# Interface edits in a minibinder against a bacterial YolD-like protein

Target, a bacterial YolD-like protein: MNHTNIPRGRGMVKFSPFSAMPEQFEGINQIIQEQLKVEKPVLDEQQIEEIGRTLNEALHTKQEVNLWYYKDGCIYHEIMDIQKIDLFKKTIITTDAFRFQNKFDLDDIVDCKLHN

Starting minibinder: SNAELAELYEEYPLFARQMRQVRDNYPEFSGMSEQEMLEPMVQELMRRMRRQVAENGEEPSEDPQELLRLAERALAQQ

Predicted structure:
């Protein structure tokens, strides 16, 4: 099950928890950030349905997920707890590794896999 | 130190899993120990504290102790 919606071959995924590297690396980080800009992936119906099933399973079984999301030209990857899924607003509420809540549009979710 | 890591992991349950996931699965960090990752992780925690304080309608402080106090208040209100 190694199929992913993530663009291959370029290392185009950023780690949001490590975006604030020490100042000595800040200039390099900015250059890498600009080189990693990608177009938002377009998902087909099967991919969207699979993401929805995984989110729903994680919510009801209280399992953590690996979440890939698109923001500001980049794809980020974080481990999240799913707290709420609002199908009418097409949003989810998650808790991140630092205990803060995050809100995502379902349209910005690129992939979601249960974290074992 | 290991004591610092243990305290951090207890307070932030997903933190240890996120740190190991990043180290184990991303080559740019694979040579970095958990101790070496503490500085960037603390900086990211502070960045998220500043974000949460701002979203709660308050001005983030430049003083880390005051920032922590404001962030804990904001977290208690979510």
């Amino acid at each position: 099950m190694n199929h992913t919606n993530i663009p291959r071959g370029r290392g185009m995924v950023k780690f949001s928890p490590f975006s604030a590297m020490p100042e000595q690396f800040e200039g390099i980080n900015q250059i890498i950030q600009e080189q990693l800009k990608v177009e938002k992936p377009v998902l087909d119906e099967q991919q969207i349905e699979e993401i929805g099933r995984t989110l729903n399973e994680a919510l009801h079984t209280k399992q953590e997920v690996n979440l890939w999301y698109y923001k500001d030209g980049c794809i980020y990857h974080e481990i999240m707890d799913i707290q709420k899924i609002d199908l009418f607003k097409k949003t989810i509420i998650t808790t991140d590794a630092f205990r803060f809540q995050n809100k995502f549009d379902l349209d910005d979710i690129v992939d979601c896999k249960l974290h074992n | 130190s290991n004591a610092e890591l243990a305290e951090l992991y207890e307070e932030y349950p997903l933190f240890a899993r996120q740190m190991r996931q990043v180290r184990d699965n991303y080559p740019e960090f694979s040579g970095m120990s958990e101790q070496e990752m503490l500085e960037p992780m603390v900086q990211e925690l502070m960045r998220r504290m500043r974000r949460q304080v701002a979203e709660n309608g308050e001005e983030p402080s430049e003083d880390p102790q005051e920032l922590l106090r404001l962030a804990e208040r904001a977290l208690a209100q979510q």

All structures and changes in binding described here are computed predictions, not measurements.

## Helix 3 and the target's phenylalanines

The first mutant carries P40Y in binder helix 3, where proline rests against target F18. By the model, it is less likely to bind than the starting design, which remains the parent. No reliable complex is predicted, so the tyrosine's contacts are unknown. Its large ring may fit poorly where the compact proline sits.

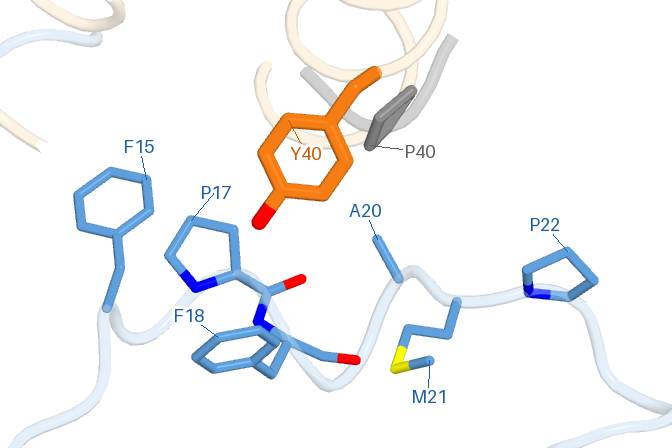
Binder edit P40Y near target P17, F18 and M21, with the old side chain in gray, the new one in orange and target residues in blue. The close-ups each come from a single predicted structure, whose polar contacts are dashed; the text goes by what most predictions agree on, which may be fewer bonds.

E28S changes a binder loop residue with no stable target contact, and the accompanying L45E replaces a helix 3 leucine lying against target F98. The pair is expected to reduce affinity. The model cannot place this mutant with confidence. A carboxylate beside an aromatic ring is a plausible cost, although the two edits are not separated.

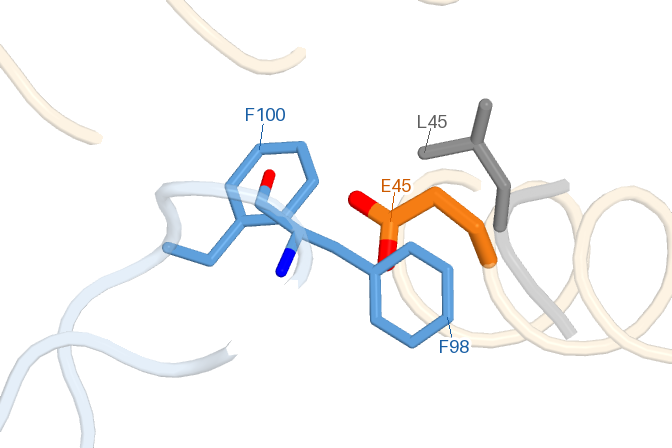
Binder edit L45E beside target F98 and F100.

Binder M37, also in helix 3, touches target F18. With M37Q, the binder is less likely to bind, by the model, and its position on the target is uncertain. Glutamine is close to methionine in length, which suggests that the nonpolar character of the side chain matters here.

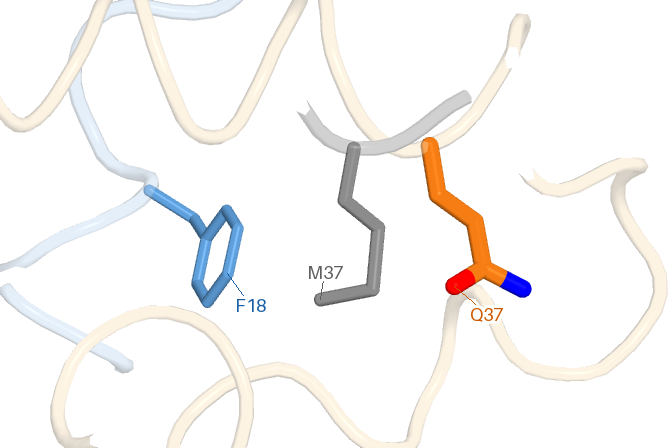
Binder edit M37Q with target F18.

The next mutant combines L14I in helix 2 with R48W in helix 3. The leucine contacts target E64 and A97. The arginine forms salt bridges with target E78 and D96, hydrogen-bonds to S16 and lies against F98 and F100. Affinity is expected to fall, and no dependable structure emerges. Tryptophan cannot replace the salt bridges, but the β-branched isoleucine could also unsettle its helix.

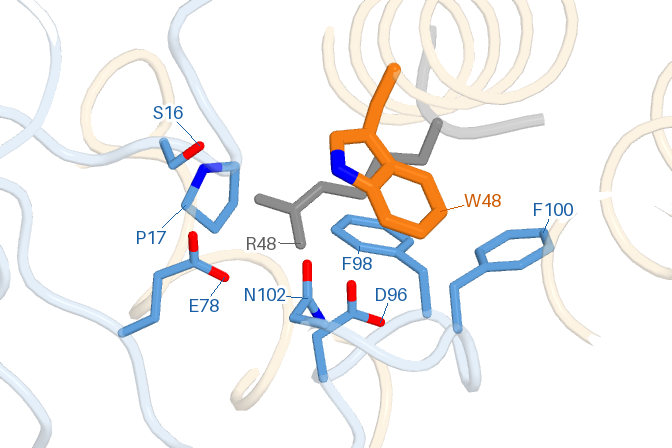
Binder edit R48W among target S16, E78, D96, F98 and F100.

## The target strands around I79 and D96

Q21L replaces a helix 2 glutamine that hydrogen-bonds to target N66 and touches H77 and I79. The edit is expected to enhance affinity, and this mutant becomes the parent. Leucine gives up the hydrogen bond but keeps both packing partners, which probably suit a nonpolar neighbor better. The binder also shifts: its E11 trades a salt bridge with target R99 for a backbone hydrogen bond, while its Y26 and L75 stop packing against target H77 and R99, respectively.

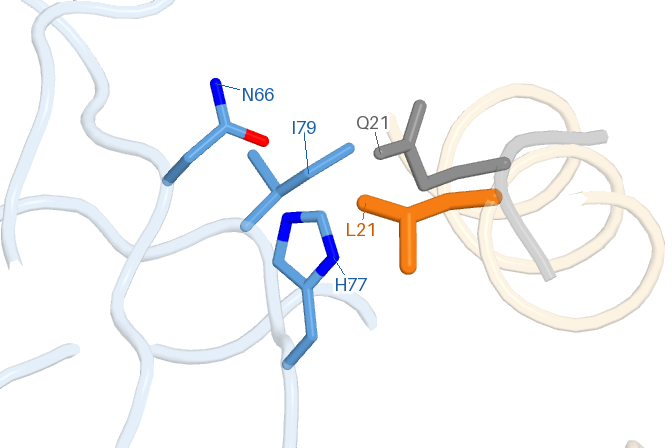
Binder edit Q21L with target N66, H77 and I79.

In this parent, binder R48 still pairs with target E78 and D96 and leans on F98 and F100. The R48M mutant is far less likely to bind, by the model, and has no well-defined placement. Methionine resembles the long nonpolar stem of arginine but lacks its charged tip, so the result points to the salt bridges.

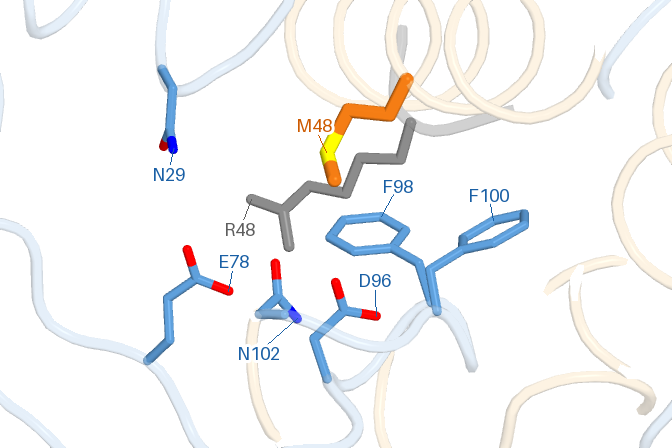
Binder edit R48M near target E78, D96, F98 and F100.

R48V puts a short, branched side chain among the same acidic and aromatic target residues. A large reduction in affinity is expected. The complex cannot be modelled reliably, but valine has neither the charge nor the reach of arginine, and it is less at home in a helix.

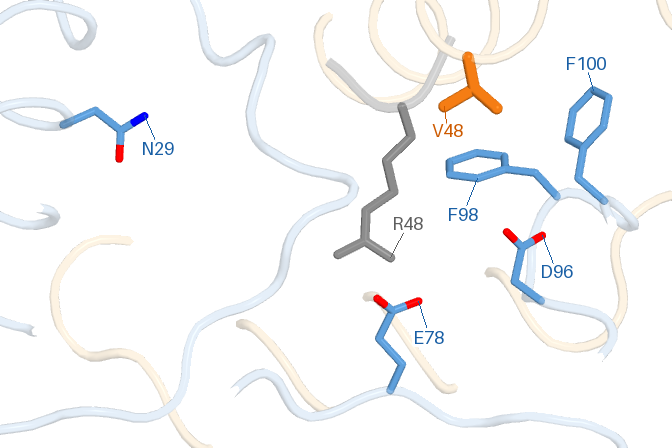
Binder edit R48V with target E78, D96, F98 and F100.

Another mutant joins R48E, at that same site, to Y26S. The binder's loop tyrosine touches target I32 and hydrogen-bonds to the backbone of I75 and H77. By the model, binding becomes much less likely, and no trustworthy arrangement is found. Glutamate would presumably be repelled by the two target carboxylates, though removing the tyrosine may add to the loss.

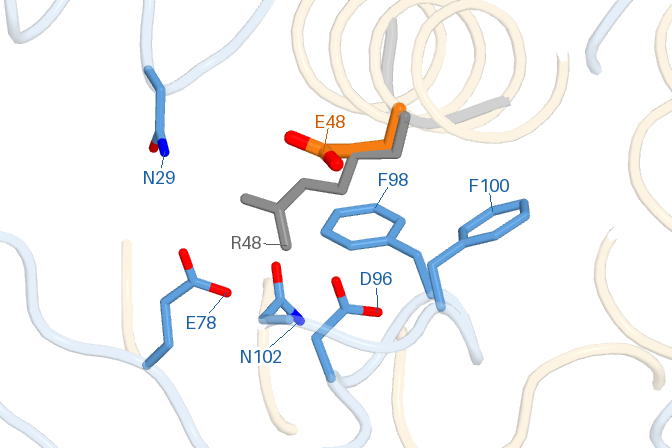
Binder edit R48E near target E78, D96, F98 and F100.

## Around target I31 and F100

E28H alters a binder loop glutamate that now contacts target I31 and Q35, while E72S alters a helix 4 glutamate that only grazes target I6. Together they are expected to leave affinity about the same, and neither is kept. The histidine retains target I31, the serine has no lasting contact, and binder E11 regains its salt bridge with target R99. Neither replaced carboxylate appears essential.

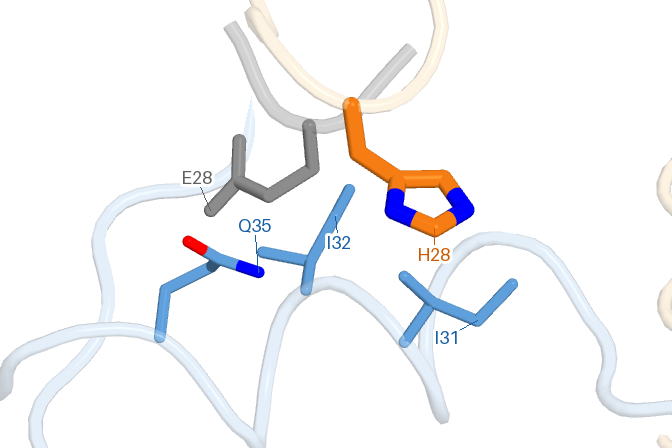
Binder edit E28H beside target I31, I32 and Q35.

Q52H changes a helix 3 glutamine that sits against target F100. This mutant is far more likely to bind, by the model, and becomes the parent, carrying Q21L as well. Histidine meets the same phenylalanine, and its flat ring may pack there better than a flexible amide.

The gain may also reflect a shift of the whole binder. Its P60 reaches target F100, and its D63 packs and forms a salt bridge with target R99. In exchange, binder Y12 leaves target F98, and binder E11 and Y26 lose their backbone hydrogen bonds to target R99 and I75, respectively.

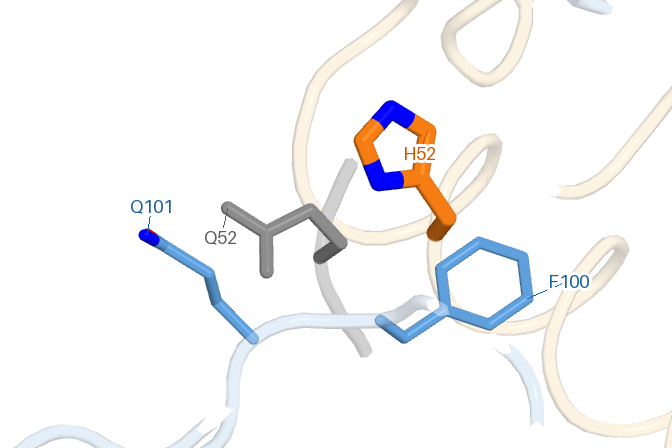
Binder edit Q52H with target F100 and Q101.

E72H edits a helix 4 position that has no persistent target contact in this parent. The model finds the mutant about as likely to bind, so the parent stays. Histidine makes no steady contact either, consistent with a position outside the interface.

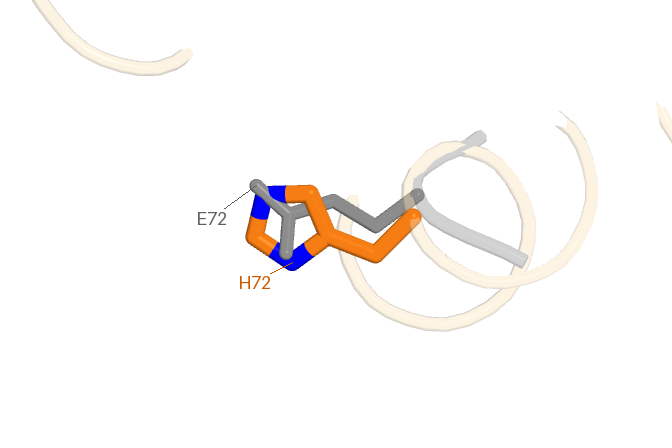
Binder edit E72H, with no target residue close enough to be drawn.

V53K and L67K introduce two lysines. Binder V53, in helix 3, just brushes target F18, and binder L67, in helix 4, rests on target F98 and R99. The combination is expected to reduce affinity. In a shifted complex, binder K53 has no steady partner, while K67 hydrogen-bonds to the backbone of target A97 but lies close to the positive R99. Repulsion and lost nonpolar packing could both contribute, and neither lysine is tested alone.

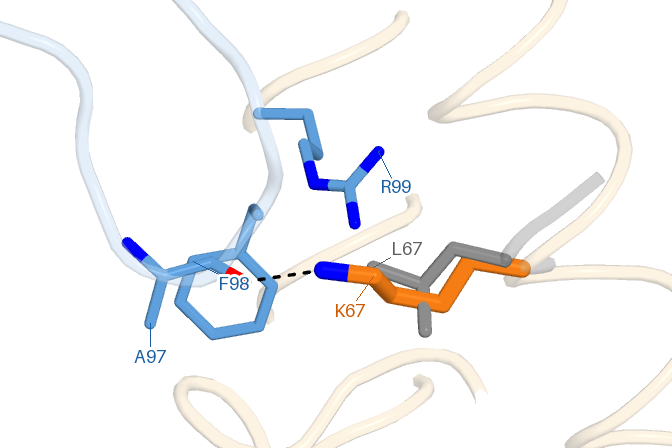
Binder edit L67K beside target A97, F98 and R99.

L21F enlarges the binder leucine that contacts target H77 and I79, and V53A trims the valine at the edge of target F18. By the model, this double mutant is much less likely to bind. Its contacts cannot be assigned with confidence. Phenylalanine may be too bulky for the strand surface, or alanine may loosen the binder's own packing.

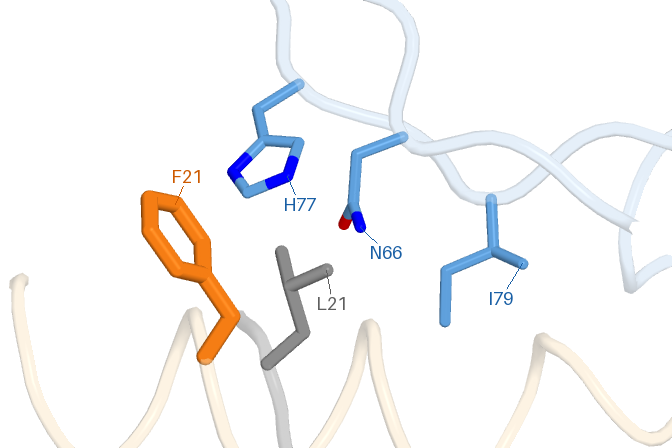
Binder edit L21F with target N66, H77 and I79.

## The target's acidic pair and the surface around I28

R48I substitutes isoleucine for the binder arginine that bridges to target E78 and D96 and contacts F98 and F100. The edit is expected to reduce affinity sharply, and the model settles on no clear complex. As with methionine and valine, a nonpolar side chain seems unable to make up for the missing charge.

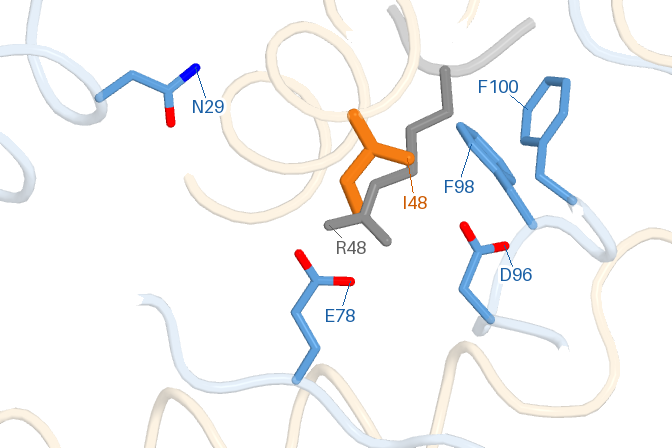
Binder edit R48I among target E78, D96, F98 and F100.

F29M replaces a binder loop phenylalanine that lies against target I31. Binding is far less likely, by the model. Methionine only skims target I28 and I32, and the binder moves, losing the contacts of its P60 with target F100 and its D63 with target R99. Binder E11, Y12 and L21 gain contacts with target R99, F98 and E78, respectively, but these apparently do not compensate. The rigid ring may brace the binder against the target helix.

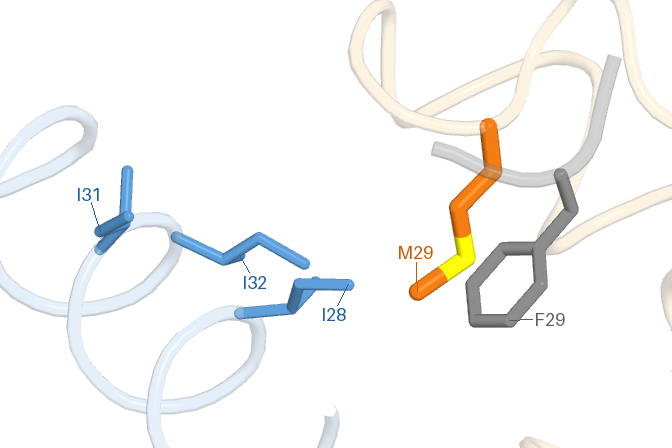
Binder edit F29M beside target I28, I31 and I32.

In helix 3, M46F changes a methionine that touches target M21. Little change in affinity is expected, and the edit is not carried forward. The binder shifts and the phenylalanine makes only glancing contact with that residue, suggesting that this interaction contributes little.

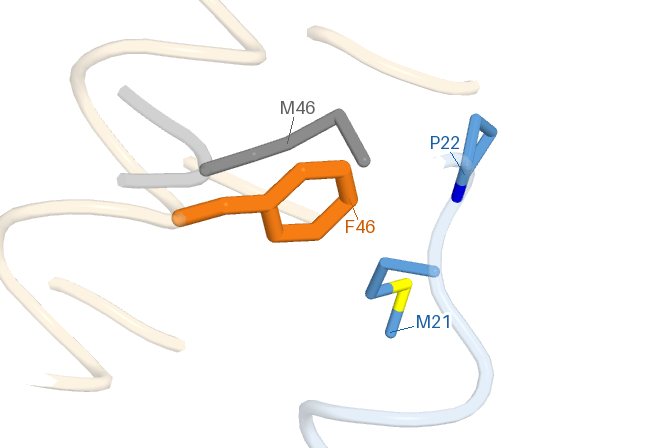
Binder edit M46F with target M21 and P22.

E44K reverses the charge of a helix 3 glutamate that contacts target G27, I28, N29 and F98 and hydrogen-bonds to the backbone of I28 and N29. It is expected to reduce affinity. Lysine keeps only target F98, and in the shifted complex binder R48 loses both salt bridges while binder L14 reaches target D96. Glutamate probably accepts hydrogen bonds from backbone amides at the start of the target helix, which lysine cannot do.

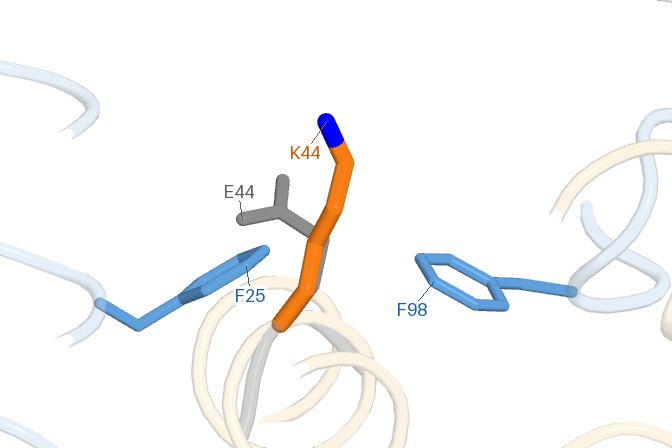
Binder edit E44K near target F25 and F98.

L45M exchanges the binder leucine on target F98 for a side chain of similar size. The mutant is, by the model, about as likely to bind as the parent, which is retained. Methionine preserves the contact, so this position seems to tolerate a different nonpolar shape.

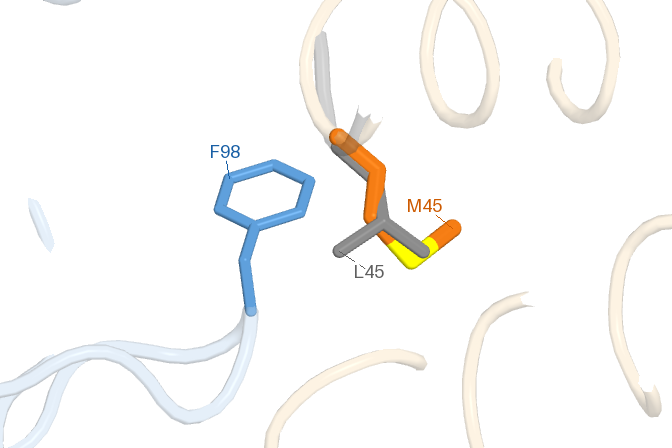
Binder edit L45M with target F98.

N25T changes a helix 2 asparagine in faint contact with target H77, and E39R changes a helix 3 glutamate with no regular partner. The pair is expected to enhance affinity, and both edits pass into the parent. Threonine still only grazes target H77, and arginine finds no steady contact. The binder shifts, however, bringing its L21 against target E78 and its R47 against target N29. The edited residues' own contacts do not explain the gain, and neither edit can be credited alone.

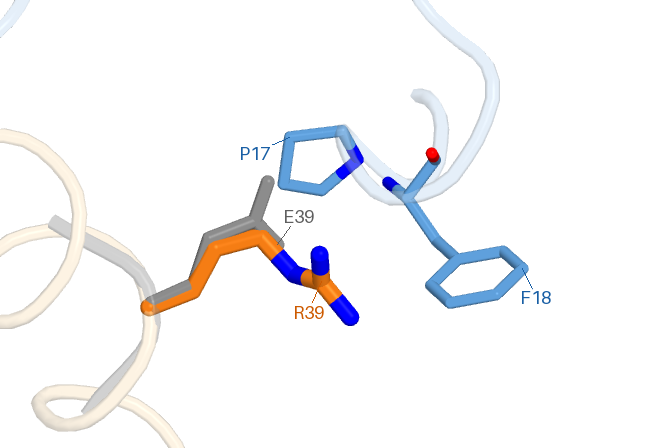
Binder edit E39R with target P17 and F18.

## The interface as a whole

The best design in the series carries Q21L, N25T, E39R and Q52H. By the model, it is far more likely to bind than the starting design, and its interface is predicted with confidence.

Its sequence: SNAELAELYEEYPLFARQMRLVRDTYPEFSGMSEQEMLRPMVQELMRRMRRHVAENGEEPSEDPQELLRLAERALAQQ

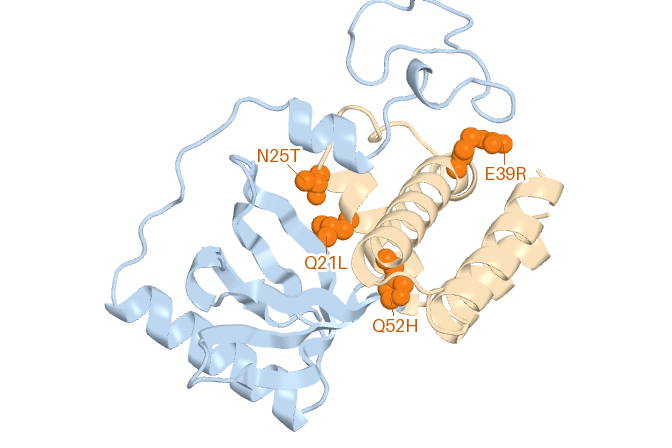
The whole final complex, with the target in pale blue, the binder in pale orange and side chains that differ from the start as orange spheres.

The predictions most consistently favor arginine at binder position 48, where one side chain pairs with target E78 and D96 and packs against F98 and F100. Around it, they favor covering those target rings: binder F15, M41, L45 and L67 lie on F98, and binder M49, H52, P60 and P64 on F100. Histidine is strongly preferred to glutamine at 52, while leucine and methionine serve about equally at 45.

On the target strand bearing H77 and I79, the model prefers leucine to glutamine at binder position 21. Against the target helix at I28 and I31, it strongly prefers phenylalanine to methionine at binder position 29. Glutamate is favored over lysine at 44, although its backbone hydrogen bonds are absent from the final complex. Salt bridges from binder R17 to target E64 and from binder D63 to target R99 are also modelled, but no mutant edits those residues.

The predictions argue against removing the positive charge at binder position 48 and, in the starting design, against tyrosine at 40 or glutamine at 37. Charges at 45 and 67 and a bulky ring at 21 also look unfavorable, with the caveat that each appears only alongside a second edit. Positions 46 and 72 tolerate the substitutions tried, with no predicted gain in affinity.